# A nanobody at the strand and helix of a UPF0235 protein

The starting design is a nanobody that lies along a strand and a helix of its target, the UPF0235 protein DCQ77_11960 from Betaproteobacteria. All structures and binding outcomes here are computed predictions, and none comes from an experiment.

Target sequence: MQFEPEQARILLYVQPGASSSEIVGLHDGALKLRVAAAAVDGKANTMVCHLIADAFALPRRCVKITVGAKSRRKTIIITPLDGEAAQKLEEMGKRYDKSS

Starting nanobody: QVQLVESGGGLVQAGGSLRLSCAASESISSFAAMGWFRQAPGPEREFVATIMISIGISYYRNSVKGRFTISRDNAKNTVYLQMNNMKPEDTAVYYCAAKRGYDGLRGRGYDYWGQGTQVTVSS

The two are predicted to dock like this:
Amino acid sequence: MQFEPEQARILLYVQPGASSSEIVGLHDGALKLRVAAAAVDGKANTMVCHLIADAFALPRRCVKITVGAKSRRKTIIITPLDGEAAQKLEEMGKRYDKSS
Amino acid sequence: QVQLVESGGGLVQAGGSLRLSCAASESISSFAAMGWFRQAPGPEREFVATIMISIGISYYRNSVKGRFTISRDNAKNTVYLQMNNMKPEDTAVYYCAAKRGYDGLRGRGYDYWGQGTQVTVSS
Repeated sequence: MQFEPEQARILLYVQPGASSSEIVGLHDGALKLRVAAAAVDGKANTMVCHLIADAFALPRRCVKITVGAKSRRKTIIITPLDGEAAQKLEEMGKRYDKSS
Repeated sequence: QVQLVESGGGLVQAGGSLRLSCAASESISSFAAMGWFRQAPGPEREFVATIMISIGISYYRNSVKGRFTISRDNAKNTVYLQMNNMKPEDTAVYYCAAKRGYDGLRGRGYDYWGQGTQVTVSS
């Protein structure tokens, strides 16, 4: 029997005030993002959700910050999670597997 | 040879909490993912949650989202399942599993399994 559709949870480290918005690697086991928004909570948080949604070809409404809205360390949830998005997340995990 | 040892199972009242642990006999960094599966009376083992060890992205069965959290502690070679607001339908034997490949992290291809720990939720 196959498993049901699911949600994904991603730990982030977010660096605001950058020149551009991008996923840049890992920071202490979390996915590191730079965002081109001031460290004002609402704007940086919106940019984070949009960057993740766009990177994984998700509707923006599917990406929500659940923990750490006022912190550089944030937790986001992606729900609902479809197979294409799940595959893109698996590819990202593989990309950052192991140190050199 | 890989050994996975579950602990933390037991009896809990509905609405209560339990925390399961899965200790690995080797560095968990060697795995692509570790996860929790459960088997209630019935024919099939079901997916509960999994975590990619490298990047910490976790996946959940819909029925446990918001109630269960999987986490990892690489220094202790341990993965945890925090189970909150438990319901009688969560009653099952819970198995820890691990795999080295990235394909199908929510399904097939888990190569290493623990012995299971019973979780019982009374109403």

Residues are numbered sequentially along each chain, without an antibody numbering scheme. The binder's S58 and Y60 pair backbone to backbone with R9 and Q7 of the target strand. Nearby, CDR2 residues M52, I55, I57 and Y59 cover a largely hydrophobic target surface that includes I10, L26, L81 and L89. From CDR3, Y102 and L105 rest on the target helix, while R106 forms a salt bridge with target E6.

Each trial makes a substitution in the parent, the best design so far, and is judged against it.

## The helix face and the strand edge

Q: What happens with Y102N, which trades an aromatic ring in CDR3 for a short amide?

A: Predicted affinity falls sharply, and the parent stays. The tyrosine lies against target G93, K94 and D97 and hydrogen bonds to D97. With asparagine, the binder cannot be placed reliably, so its contacts are unknown. A glycine in a helix leaves a shallow spot that suits a flat ring, and asparagine is probably too small to cover it.

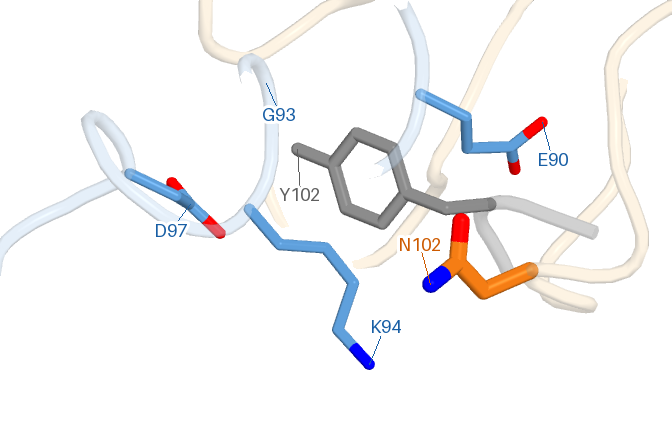
Y102N beside target E90, G93, K94 and D97, with the old side chain in gray, the new one in orange and target residues in blue. The close-ups each come from a single predicted structure, whose polar contacts are dashed; some don't hold up in repeat predictions, and the text doesn't count them.

Q: How does the design respond to S58R, a long, positively charged side chain in CDR2?

A: There is a large fall in predicted affinity, so serine remains. In the parent, S58 makes a backbone hydrogen bond with target R9, whereas the variant has no dependable binding arrangement. An arginine here might crowd the paired strands or repel target R9.

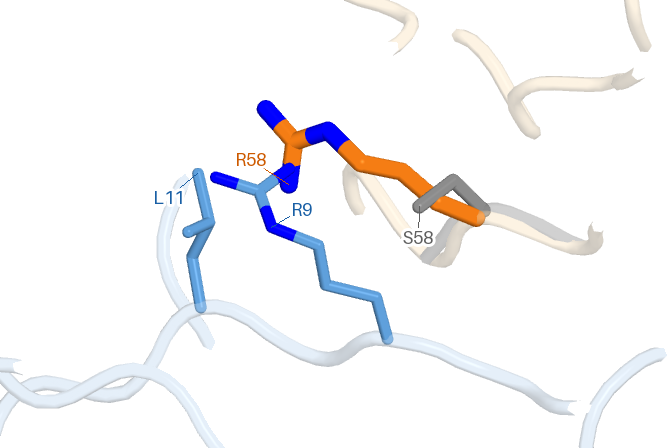
S58R near target R9 and L11, with the variant overlaid on the parent's pose.

Q: And S58N, which puts a smaller, uncharged group at the same position?

A: Again predicted affinity falls steeply, and the substitution is dropped. The serine's backbone pairing with target R9 gives way to a complex too uncertain to interpret. Since asparagine is neutral, repulsion cannot explain both results. A need for serine's small size or its local geometry would fit them better.

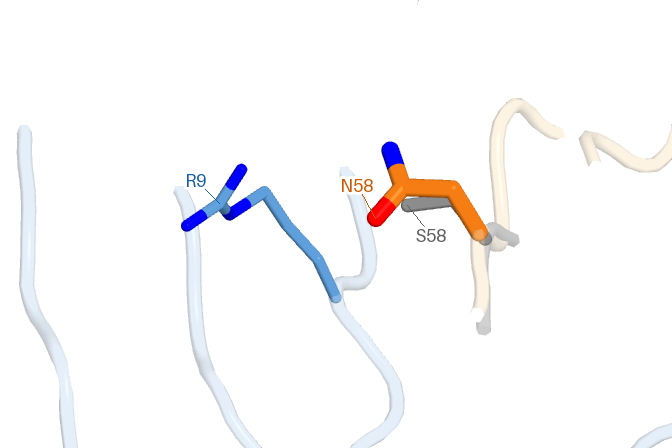
S58N next to target R9.

## CDR3 and the target's N-terminus

Q: What comes of G107A, which adds a methyl group to CDR3?

A: Predicted affinity rises, and this variant becomes the parent. Glycine only grazes target F3, while alanine settles against target Q2. Elsewhere, binder F47 now meets target P5, and binder Y60 and N62 gain backbone hydrogen bonds with target E6, although Y60 stops packing against target Q7. The methyl may restrain a flexible loop and help the framework seat along the target's N-terminal stretch.

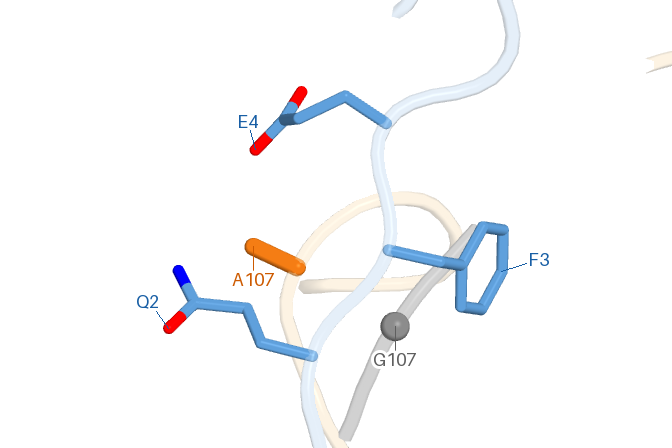
G107A with target Q2, F3 and E4.

Q: Next door in CDR3, what is the effect of removing a side chain with R106G?

A: Predicted affinity is about level, and the parent keeps its arginine. In this parent, R106 touches target P5 and A86, hydrogen bonds to the backbone of G83 and forms a salt bridge with E90. Glycine merely brushes target F3. Binder A107 also loses target Q2, while binder I57 gains target L89. The arginine's contacts seem to bring little net benefit, perhaps because ordering a flexible charged chain and stripping away its water are costly.

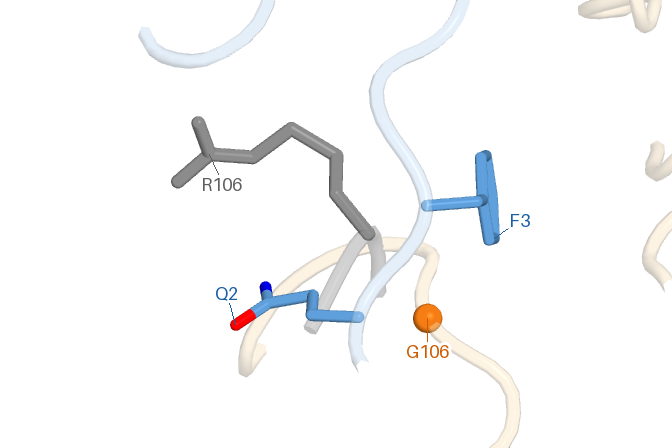
R106G near target Q2 and F3, with the parent binder overlaid on the new pose.

## Along the helix

Q: Where does S54N lead, exchanging a hydroxyl for an amide in CDR2?

A: It leaves predicted affinity essentially unchanged and is not adopted. Serine bonds to the backbone of target G93 and touches D97, while asparagine both touches and bonds to D97. New hydrogen bonds join binder G56 to target L11 and binder R72 to target G29, but binder I55 loses target M92 and Y96. The gains and losses plausibly cancel.

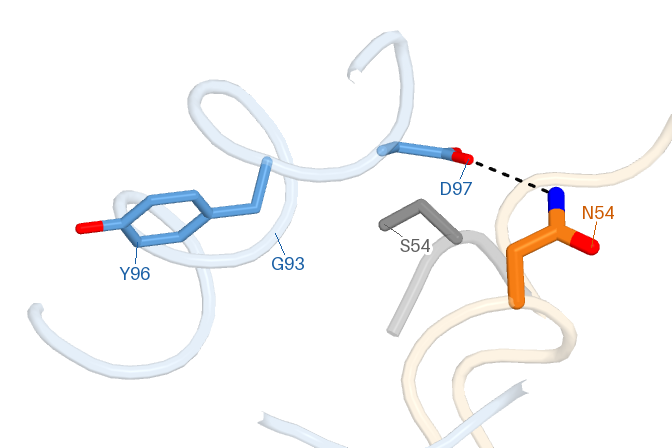
S54N among target G93, Y96 and D97.

Q: What does Y102R do, with a positive charge in place of the CDR3 ring?

A: Predicted affinity falls, so tyrosine stays. Arginine forms a salt bridge with target D97 and meets K94 through packing and a backbone hydrogen bond, but it lacks the tyrosine's contacts with G93. Binder S54 also loses its bond to that glycine. A well-matched charge apparently does not make up for a ring lying across the helix.

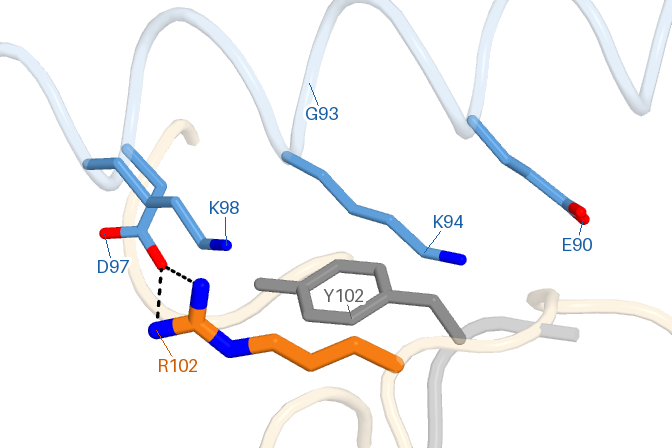
Y102R alongside target E90, G93, K94, D97 and K98.

Q: How about L105Y, which turns an aliphatic CDR3 residue into an aromatic one?

A: The result is a fall in predicted affinity, and leucine is retained. Leucine rests against target E90. Tyrosine keeps the backbone hydrogen bond to E90 but leans on target A86 instead. Contacts between binder M52 and target L89, and between binder A107 and target Q2, disappear as others form. The larger ring may shift how the loops sit on the helix.

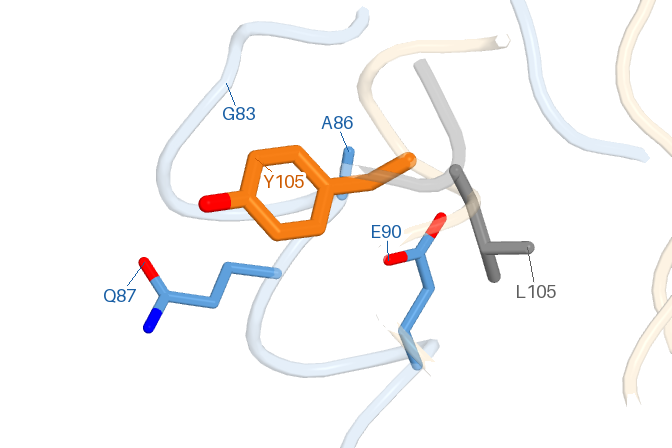
L105Y with target G83, A86, Q87 and E90.

## Beside the N-terminal loop

Q: What follows from A107L, which enlarges the alanine in CDR3?

A: Predicted affinity falls a long way, and alanine stays. Alanine contacts target Q2, but the leucine variant yields no trustworthy placement. Taken together, glycine, alanine and leucine suggest a site with room for a methyl group and too little for a large branched chain.

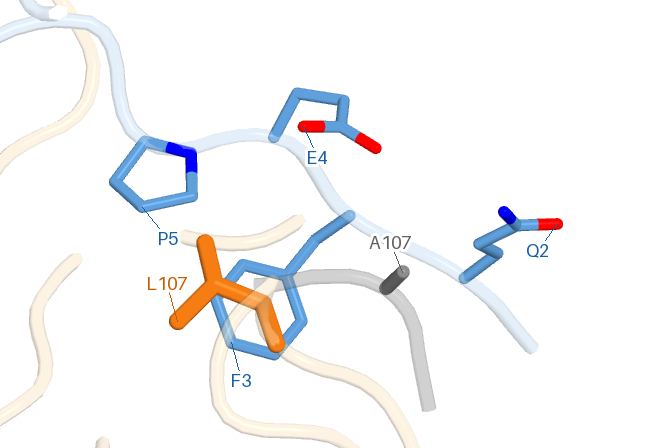
A107L overlaid on the parent's pose, near target Q2, F3, E4 and P5.

## CDR2 between strand and helix

Q: How does G56A, a methyl group added within CDR2, affect the design?

A: Predicted affinity rises, and G56A joins G107A in the parent. Glycine has only a glancing contact with target R9. Alanine lies against target L11 and makes backbone hydrogen bonds with L11 and G29. Meanwhile, binder S54 moves its hydrogen bond from target G93 to D97, and binder I55 loses target M92 and G93. Alanine probably favors a backbone shape that extends the strand pairing.

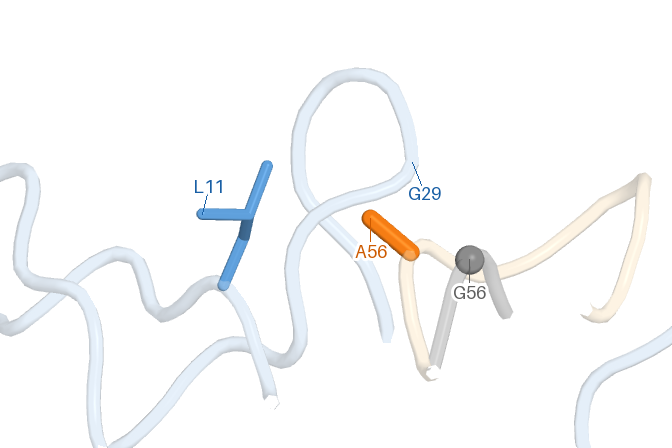
G56A beside target L11 and G29.

Q: What about M52L, one hydrophobic CDR2 residue for another?

A: This brings a large rise in predicted affinity, making M52L/G56A/G107A the parent. Methionine touches target G93, whereas leucine sits against E90. Binder I55 regains target Y96, binder Y59 bonds to the backbone of target A86, and binder S54 returns its bond to target G93. Some contacts go, including that of binder F37 with target F3. The less flexible leucine may seat its neighbors better, though the contacts alone do not explain so large a gain.

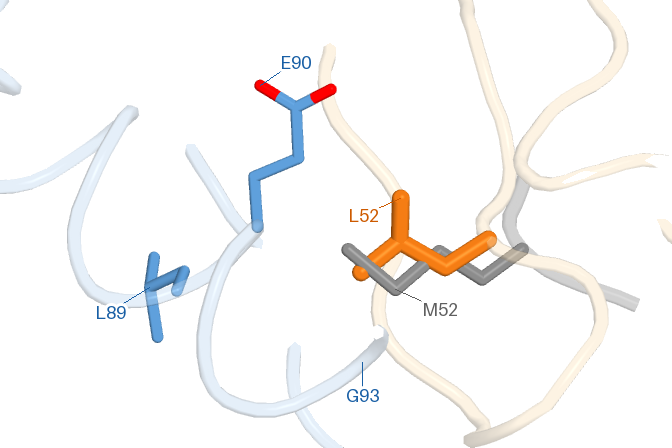
M52L with target L89, E90 and G93.

Q: What does S58W yield, bringing an indole ring into CDR2?

A: Predicted affinity falls heavily, and the parent stands. Tryptophan preserves the serine's backbone bond with target R9 and adds packing against R9, I10 and L11. However, binder L52, I55 and Y59 lose interactions with target E90, Y96 and A86, respectively. Bulk at the strand seems to disturb the fit at the helix, in keeping with a preference for a small residue here.

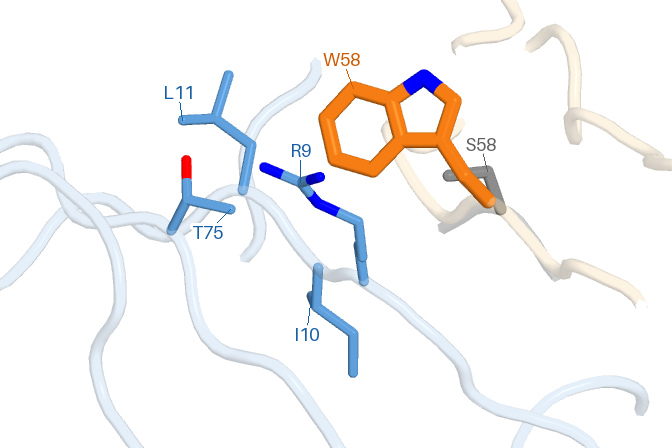
S58W among target R9, I10, L11 and T75.

Q: And Y59W, which widens the neighboring aromatic side chain?

A: A steep fall in predicted affinity leaves tyrosine in place. Tyrosine nestles among target P5, A8, L81, A86 and L89 and hydrogen bonds to the backbone of A86 and E90. Tryptophan touches target A8, L81, L89 and E90 but makes neither bond. This pocket appears to suit both the size of the phenol ring and the hydroxyl at its tip.

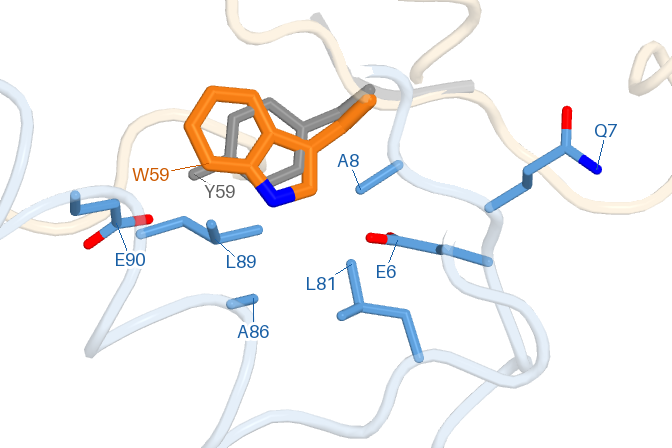
Y59W surrounded by target residues including A8, L81, A86, L89 and E90.

## CDR3 from N-terminus to helix

Q: How does R106N fare, replacing a charge in CDR3 with a neutral amide?

A: Predicted affinity hardly moves, and the parent is kept. Here arginine forms a salt bridge with target E4, while asparagine only skims F3. The arginine has had different partners in different parents, and both of its replacements are tolerated, which suggests that its salt bridges are dispensable.

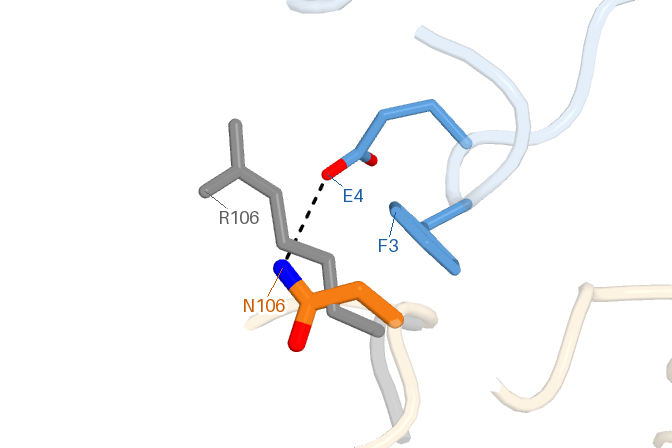
R106N near target F3 and E4.

Q: What happens with Y102H, which gives CDR3 a different aromatic ring?

A: Predicted affinity falls sharply, so tyrosine carries on. Histidine still touches target K94 and D97 and bonds to D97, but it lacks the tyrosine's packing against E90 and G93. Binder Y59 and D103 also lose hydrogen bonds to the helix. As with arginine, holding target D97 is evidently insufficient, and coverage around G93 is the likelier requirement.

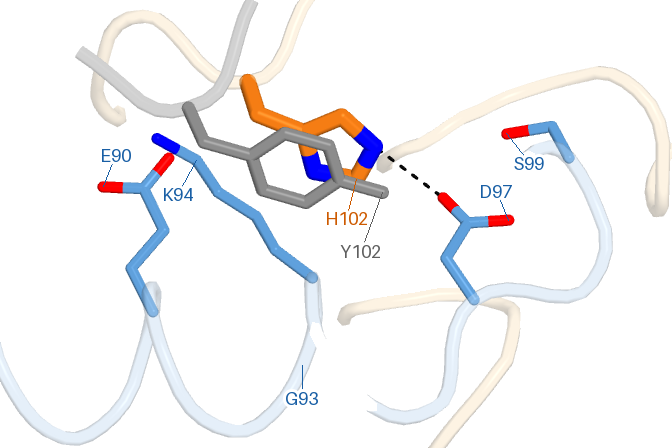
Y102H with target E90, G93, K94, D97 and S99.

## CDR2 at the strand

Q: What is the effect of I57L, which moves a branch point in a CDR2 side chain?

A: The fall in predicted affinity is large, and isoleucine remains. Isoleucine spans target I10 in the strand and L89 in the helix. No reliable complex emerges for leucine, so contacts cannot show the cause. Because the two residues are isomers of similar hydrophobicity, shape or isoleucine's greater preference for strands is a reasonable explanation.

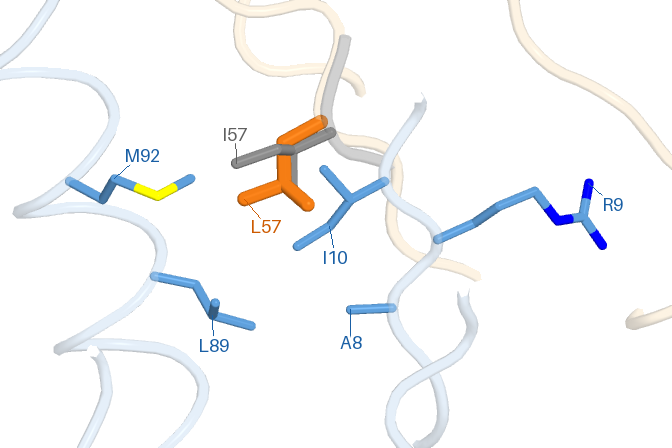
I57L among target A8, R9, I10, L89 and M92.

Q: Where does A56V lead, with a branched side chain in place of the CDR2 methyl?

A: Predicted affinity falls far below the parent's, and alanine is kept. Valine retains the backbone bonds with target L11 and G29 and adds packing against G29. Yet binder L52, S54 and I55 lose interactions with target E90, G93 and Y96, respectively. The extra bulk may push this part of CDR2 out of its fit with the helix.

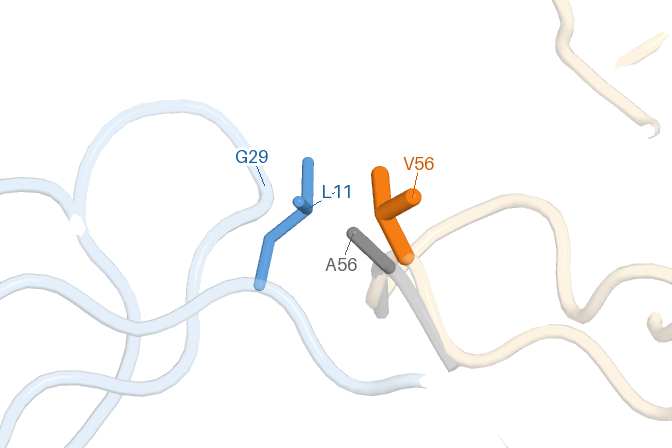
A56V beside target L11 and G29.

## The whole interface

The best design is M52L/G56A/G107A. Its interface is confidently modelled, and its predicted affinity is far above that of the starting nanobody.

Final sequence: QVQLVESGGGLVQAGGSLRLSCAASESISSFAAMGWFRQAPGPEREFVATILISIAISYYRNSVKGRFTISRDNAKNTVYLQMNNMKPEDTAVYYCAAKRGYDGLRARGYDYWGQGTQVTVSS

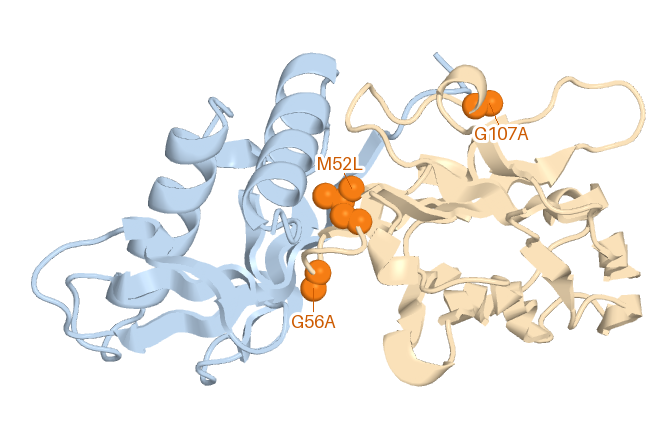
The final complex, with the target in pale blue, the binder in pale orange and the side chains changed from the start as orange spheres.

The predictions favor a binder that pairs with the target's strand while staying close against its helix. Binder A56, S58 and Y60 supply the backbone pairing. I57 and Y59 fill the hydrophobic space between strand and helix, where the preferred residues are a beta-branched isoleucine and a tyrosine able to bond to the target backbone. On the helix, the models favor leucine at binder positions 52 and 105, and tyrosine at 102 to cover target G93 and reach D97.

At binder positions 56 and 107, alanine is favored over both glycine and the larger residue tried at each. Position 54 accepts serine or asparagine, and position 106 does not appear to need its charge.

The predictions argue against further bulk at binder positions 56, 58 and 107, and against even conservative-looking replacements for I57, Y59 and Y102. Extra contacts at one residue can come with losses elsewhere, so the favored side chains are those that let the binder meet strand and helix together.